Mutational analysis of a minibinder designed against a Cytophagales HAD-IB family hydrolase

The target was a HAD-IB family hydrolase from Cytophagales, and the sequence used may represent one domain of the protein. The site was a largely hydrophobic stretch of helix and an adjoining loop, flanked by lysines. The binder was a 76-residue miniprotein with two main helices. All complexes were modeled, and every binding outcome is a prediction, not a measurement.

Target sequence: MVEKSRLALFDFDGTITTGDTFIPFIKYVRGKFTFWKGAILLSPYIVLYAIGAYPNWKLKQKFIRKYFKGMELAELEKYGKSFAKDILPGMIRSKAIEEINELNSLEYQLFIVTASHRSWILPWAEKFGFKVISTEWEVSNGRITGKLEGMNCYGEEKKSRIYNDLDLNSFEHIVGYGDTDGDIPMLSLCKKTKFKPFR

Starting binder sequence: QLTEEEKERRRKLRRVLRSLKDSQAAAEAIKVDLRRRARSSSGGGPEDYEYIFEAVEEYMESASEVIRIIRKRLRQ

Predicted structure:
């Protein structure tokens, strides 16, 4: 008898990690002074977002454009590898590692589904056997343009991306791990869900 | 009919709108002063103010766009 595969879907920021990783990555690459100067210049958009009147993906594009436009993709990946080695481990929840190790012992197929970019997540994630579904950044002539490539991997888009990358009917057991309302569509695909599980 | 949550959001939007308009007026005054100082002083030269002038211009553009978004939202 061939047993059906087992699937685990993880949000990354706030779920596996103690918090957001995008801002720490910006500070790592550009420095704290440059980060805060840029944030002040974008503050009208940040305020509009905070009161619910500006979409997250548009604000994200403003940040990508401000701090990364014109950077070579190879350079971004180099920073991502060093960030994943030097900074990211201190942000990983120990309870998340325990669960990941248990799921691996049970031969679960592991996916991270995240609005963050793979460049700083994948170097860490692949050590645990994760595949990554993430927000992609537009690249032209090897350089970051400041735009997203396609949709922000958040909310309903997480659900859509999972459907496009996986045949969910082939899995007997699907468990999901999330932290925010943006994870609800992903979690709706799972027979078991754990909300804010590693806190 | 607007919910209480929507009424509160509209109040916040109106406060932000006024604040942004006030900040643009202040930023314009700063620009004028920076231009005057750059012309009248040879000690620092225009390049010493260029960074600040460009930052003020960028802020004003961001504020203008957000003001347009708020006005559109409030007309709904």
């Amino acid at each position: 008898m061939v047993e059906k595969s087992r699937l685990a879907l993880f949000d990354f920021d706030g779920t596996i990690t103690t918090g957001d990783t995008f801002i720490p990555f910006i500070k790592y690459v550009r420095g704290k002074f440059t980060f805060w100067k840029g944030a002040i210049l974008l503050s009208p958009y940040i305020v509009l977002y905070a009161i619910g009147a500006y979409p997250n993906w548009k604000l994200k594009q403003k940040f990508i454009r401000k701090y990364f436009k014109g950077m070579e993709l190879a350079e971004l990946e180099k920073y991502g590898k060093s960030f994943a080695k030097d900074i990211l481990p201190g942000m990983i929840r120990s309870k998340a590692i325990e669960e990941i190790n248990e799921l691996n012992s049970l031969e679960y197929q592991l996916f991270i589904v995240t609005a963050s970019h793979r460049s700083w997540i994948l170097p860490w994630a692949e050590k645990f056997g994760f595949k990554v579904i993430s927000t992609e950044w537009e690249v032209s002539n090897g350089r970051i343009t400041g735009k997203l490539e396609g949709m922000n991997c958040y909310g309903e888009e997480k659900k859509s991306r999972i459907y496009n990358d996986l045949d969910l009917n082939s899995f007997e057991h699907i468990v999901g791990y999330g932290d925010t309302d943006g994870d609800i569509p992903m979690l709706s695909l799972c027979k078991k869900t754990k909300f804010k599980p590693f806190r | 009919q607007l919910t209480e949550e929507e009424k509160e959001r509209r109040r916040k939007l109106r406060r932000v709108l006024r604040s942004l308009k006030d900040s643009q007026a202040a930023a314009e005054a700063i620009k004028v002063d920076l231009r005057r100082r750059a012309r009248s002083s040879s000690g620092g030269g225009p390049e010493d103010y260029e960074y600040i002038f460009e930052a003020v211009e960028e802020y004003m553009e961001s504020a203008s766009e957000v003001i347009r978004i708020i006005r559109k939202r409030l007309r709904q």

On the target, the helical part of the site comprised Lys37, Ile40, Leu41, Leu42, Ser43, Pro44, Tyr45, Val47, Leu48, Ile51 and Lys66, and the loop contributed Gly52, Ala53 and Tyr54. Each binder variant was compared with the parent sequence, meaning the best design up to that point. The first parent was the starting design, which could not be placed on the target with confidence.

The E58S variant was a poorer predicted binder than the parent sequence. The mutation replaced an acidic side chain in helix 2 with a short, neutral one. Neither model had a reliable binding mode, so the decline could not be traced to a particular contact.

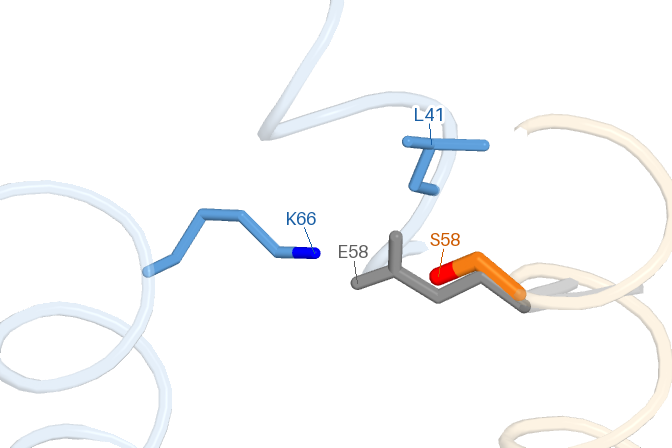
The binder mutation E58S near target Leu41 and Lys66, with the old side chain in gray, the new one in orange and target residues in blue. The close-ups each come from a single predicted structure, whose polar contacts are dashed; the description keeps to bonds found in a majority of the models.

Combining K12D and L20E in helix 1 with I69F in helix 2 gave a variant that was inferior by the score. It reversed one charge, put an acid in place of a leucine and enlarged a hydrophobic side chain. Its placement remained uncertain, and the three effects could not be separated.

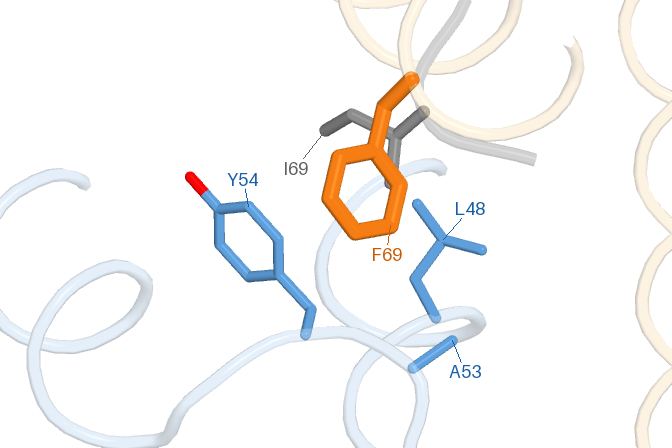
The binder mutation I69F with target Leu48, Ala53 and Tyr54.

E58K, a charge reversal, produced a poorer predicted binder, again without a dependable pose. Since serine and lysine both fared worse than glutamate, the negative charge at binder position 58 may have been useful, although these models could not establish a partner for it.

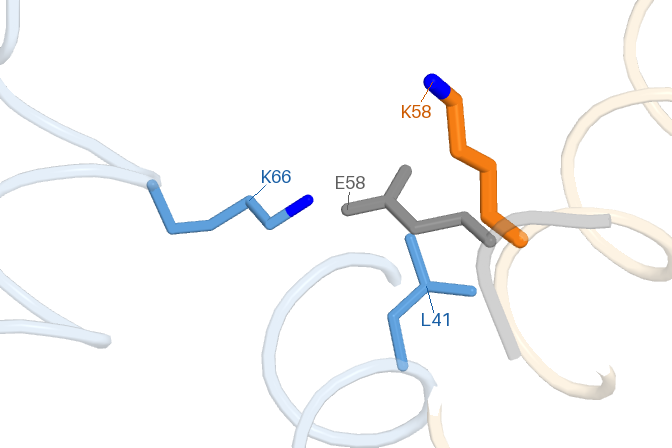
The binder mutation E58K with target Leu41 and Lys66.

The V66I variant was inferior to the parent sequence by the score. Isoleucine keeps the branched, hydrophobic character of valine and adds only one carbon. With both poses uncertain, no contact explained the cost of this conservative change in helix 2.

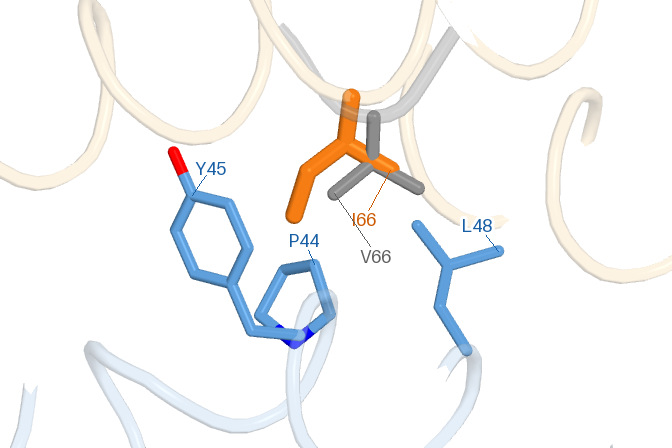
The binder mutation V66I with target Pro44, Tyr45 and Leu48.

Y59W, E65D and I69P together yielded a poorer predicted binder whose position on the target was still unresolved. The first mutation enlarged an aromatic ring and the second shortened an acidic side chain. Proline lacks the backbone amide hydrogen that a helix uses for hydrogen bonding and may have disturbed helix 2, but it was not tested alone.

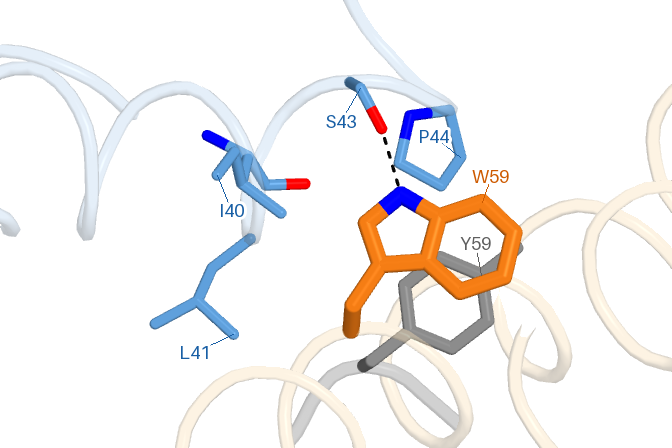
The binder mutation Y59W with target Ile40, Leu41, Ser43 and Pro44.

With E65F, the binder was inferior by the score. Exchanging a carboxylate for a phenyl ring added hydrophobic surface to helix 2, yet no well-defined interface emerged from which to interpret the result.

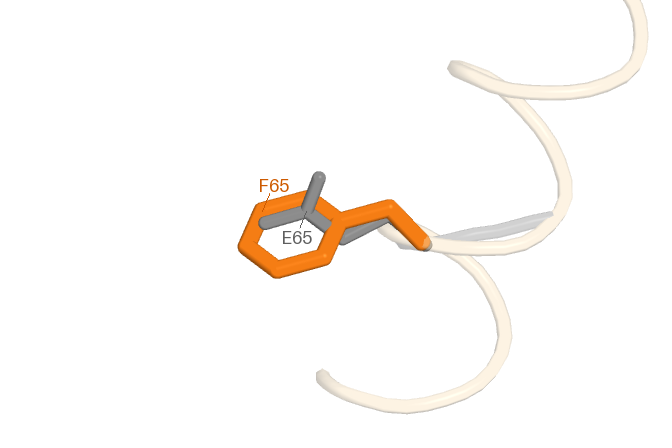
The binder mutation E65F, with the old binder overlaid on the new pose and no target residue close enough to be drawn.

The variant carrying R9D, S62W and V66W was a poorer predicted binder. It reversed a charge in helix 1 and placed two bulky indole rings a turn apart on helix 2. The binding mode stayed ambiguous, and no single mutation could be held responsible.

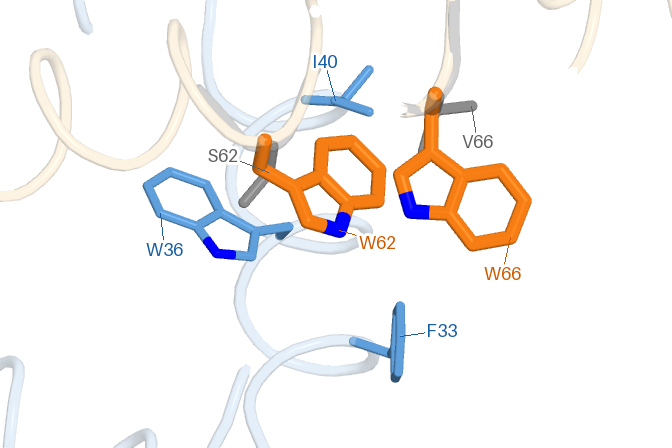
The binder mutations S62W and V66W with target Phe33, Trp36 and Ile40, the old binder overlaid on the new pose.

V66F on its own was inferior by the score and also lacked a reliable pose. Every larger residue tried at binder position 66 had thus appeared in a poorer variant. This suggested limited room there, with the evidence resting on the isoleucine and phenylalanine single mutants.

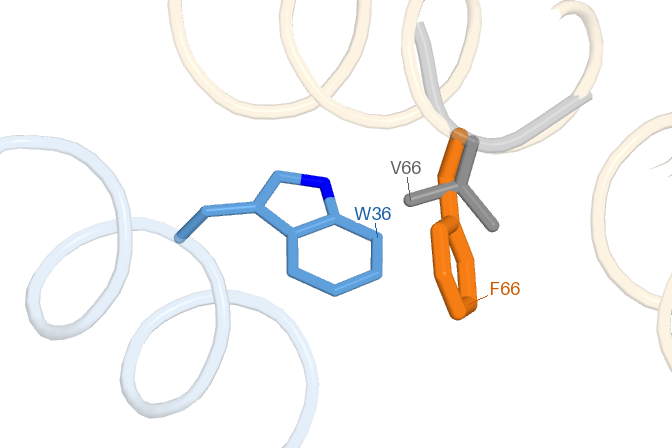
The binder mutation V66F with target Trp36, the old binder overlaid on the new pose.

L13M, Y59A and I70T in combination made a poorer predicted binder. The helix 1 mutation was mild, whereas those in helix 2 removed an aromatic ring and made an aliphatic position more polar. Loss of hydrophobic surface was a plausible cause, but the model was too uncertain to confirm it.

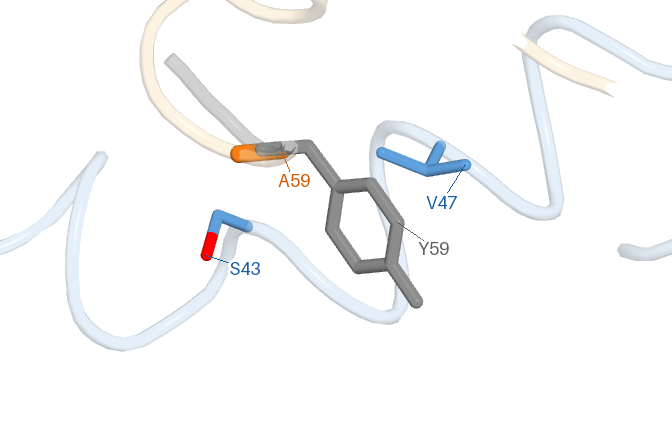
The binder mutation Y59A with target Ser43 and Val47, the old binder overlaid on the new pose.

The A63G variant was about equivalent to the parent sequence by the score. Glycine generally destabilizes helices relative to alanine, but removing this methyl group from helix 2 made little difference and left the pose unresolved. The starting design remained the parent.

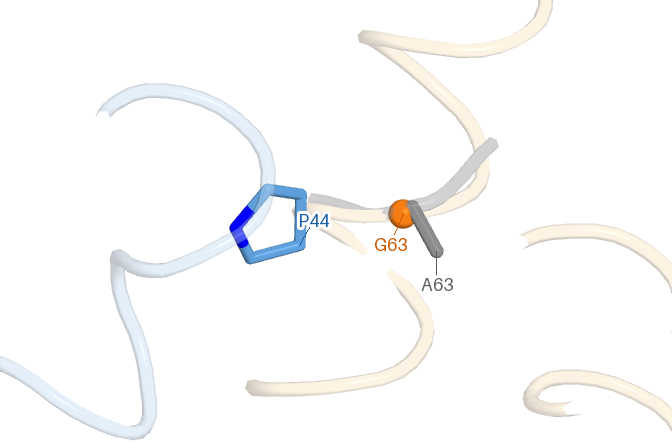
The binder mutation A63G with target Pro44.

R9M gave a better predicted binder. Whereas the arginine-containing parent had no dependable placement, the variant settled onto the target with Met9 of helix 1 resting against Gly52 in the target loop. Glycine has no side chain, so a flexible, nonpolar methionine can lie close to its backbone, and it probably suited this surface better than a charged arginine. The variant became the parent sequence.

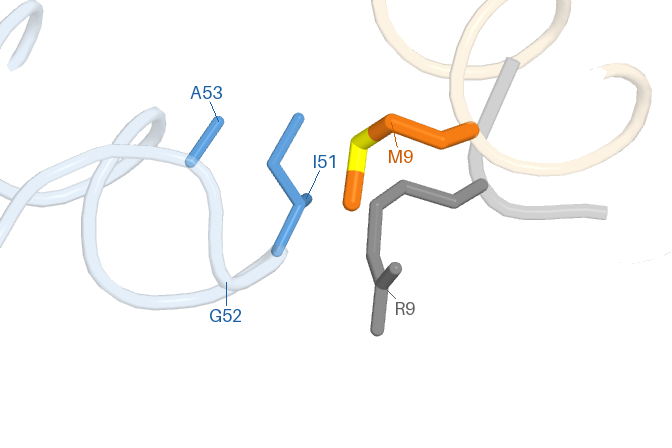
The binder mutation R9M with target Ile51, Gly52 and Ala53.

Introduced into that background, A55D was far superior by the score. Ala55 in helix 2 had only grazed target Leu41. Asp55 packed against both Leu41 and Lys37 and formed a salt bridge with the lysine. Elsewhere, binder Met9 gained contact with target Ile51, and binder Tyr59 with Leu41. A charge pair at the edge of the hydrophobic patch appeared to anchor the helix and seat the rest of the interface more closely. The parent sequence now carried R9M and A55D.

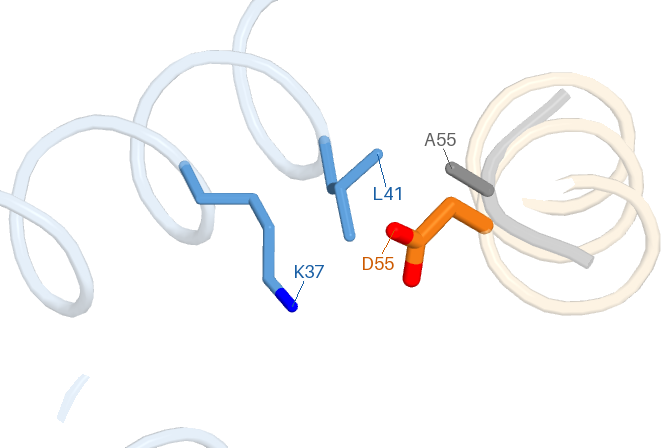
The binder mutation A55D with target Lys37 and Leu41.

The combination of L20Y, I70W and R73I was a far poorer predicted binder. In the parent, binder Leu20 lay against target Pro44, Ile70 against Leu48, and Arg73 made only marginal contact with Ala53. The variant could no longer be positioned reliably. Large aromatic rings may have crowded two positions where aliphatic side chains already fitted, although the isoleucine at position 73 could also have contributed.

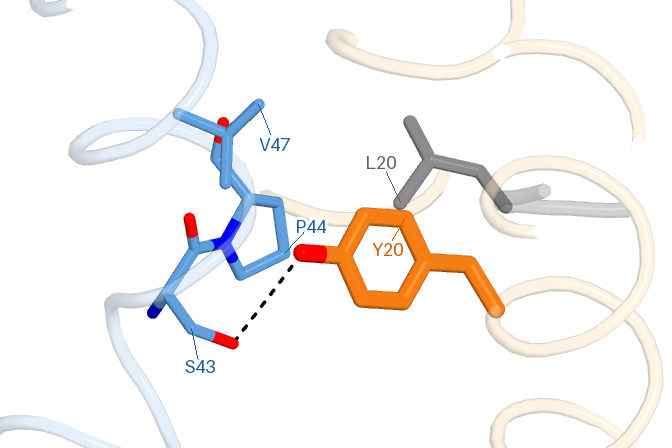
The binder mutation L20Y with target Ser43, Pro44 and Val47.

Y59S was far inferior to the parent sequence by the score. Binder Tyr59 had covered target Leu41 and Pro44, whereas serine only brushed Leu41, and neighboring Glu58 of the binder lost its own contact with that leucine. This single mutation implied that the ring supplied important nonpolar packing. Size alone might not be sufficient, since the earlier variant with tryptophan here was also poorer, albeit with other mutations present.

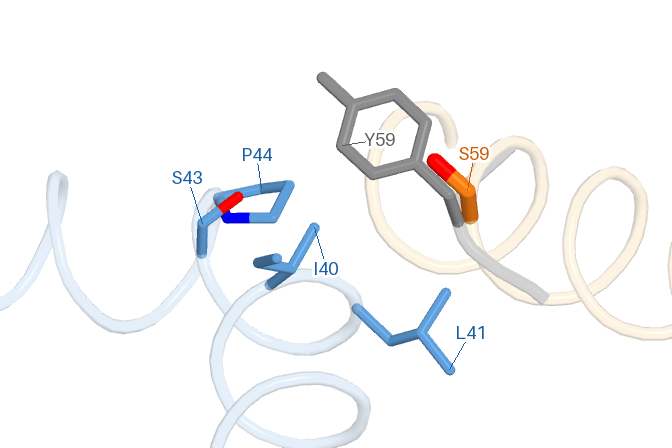
The binder mutation Y59S with target Ile40, Leu41, Ser43 and Pro44.

Together, E58K, Y59M and E65K produced a far poorer predicted binder. In the parent, binder Glu58 contacted target Leu41 and formed a salt bridge with Lys66, while Tyr59 lay over Leu41 and Pro44. Binder Glu65 packed against and hydrogen-bonded to target Tyr45 and paired with target Lys62. The variant had no well-defined pose. Placing lysines opposite target lysines probably turned attraction into repulsion, in keeping with the earlier E58K result, but that effect could not be separated from the loss of the tyrosine ring.

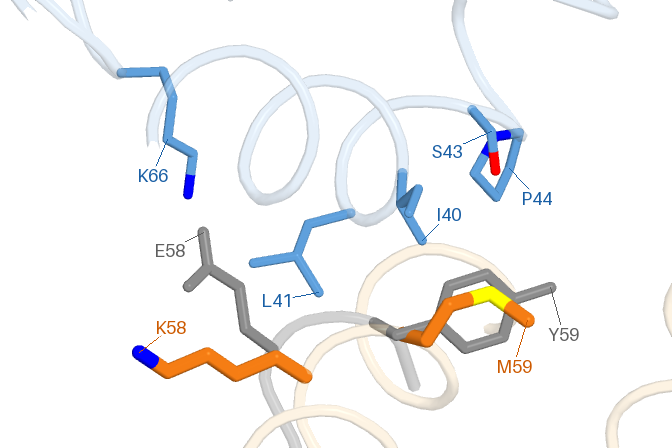
The binder mutations Y59M and E58K with target Ile40, Leu41, Ser43, Pro44 and Lys66.

The variant with Y51E, S62N and R73Q, all in helix 2, was superior by the score. Binder Tyr51 had made no consistent contact, whereas Glu51 formed a salt bridge with target Lys37, joining Asp55 from one turn away. Asn62 kept the interactions of Ser62, hydrogen-bonding to the backbone of target Leu41 and packing against Pro44 and Tyr45. Gln73 replaced the glancing contact of arginine with a hydrogen bond to the backbone of target Ala53. Meanwhile, binder Glu58 lost its contact with Leu41, and Glu65 its salt bridge with target Lys62. The new polar interactions may have outweighed these losses, though no mutation could be credited individually. All three were retained.

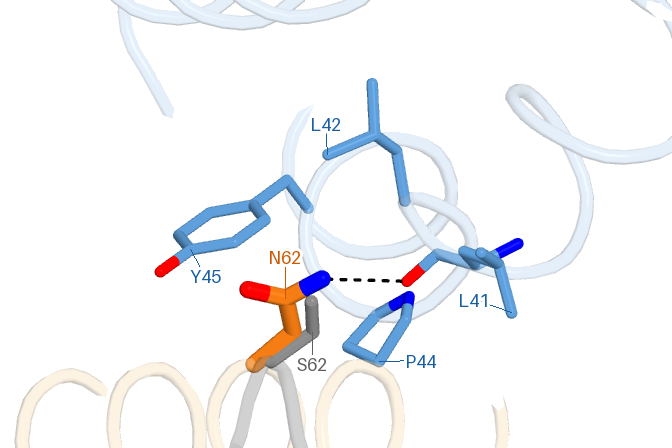
The binder mutation S62N with target Leu41, Leu42, Pro44 and Tyr45.

This variant was the best design overall, differing from the start by R9M, Y51E, A55D, S62N and R73Q. It was a far better predicted binder than the starting design, and its interface was modeled with confidence.

Final binder sequence: QLTEEEKEMRRKLRRVLRSLKDSQAAAEAIKVDLRRRARSSSGGGPEDYEEIFEDVEEYMENASEVIRIIRKQLRQ

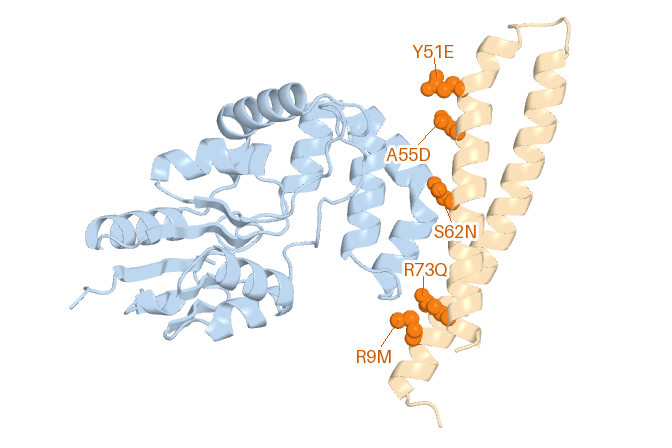
The final complex, with the target in pale blue, the binder in pale orange and the side chains that differ from the start as orange spheres.

Overall, the predictions favored a binder that covered the target's hydrophobic surface with closely fitting side chains. On helix 2, an aromatic Tyr59 lay over target Leu41 and Pro44, a compact Val66 met Pro44, Tyr45 and Leu48, and Ile69 and Ile70 covered Leu48, with Ile69 also reaching Tyr54. Helix 1 supplied a flexible, nonpolar Met9 against target Ile51 and Gly52, supported by Lys12 on Ile51, Val16 on Val47 and Leu20 on Pro44.

Around this core, the models favored acidic binder residues: Asp55 and Glu51 opposite target Lys37, Glu58 opposite Lys66, and Glu65 beside Tyr45. Neutral hydrogen-bonding side chains at binder positions 62 and 73 engaged the backbone of target Leu41 and Ala53. Single mutations gave the clearest support for Met9, Asp55 and Tyr59. The predictions argued against trimming Tyr59, enlarging Val66 or replacing Glu58 or Glu65 and, less certainly because the mutations came in groups, against bulky aromatics at positions 20, 62, 69 and 70 or proline within helix 2.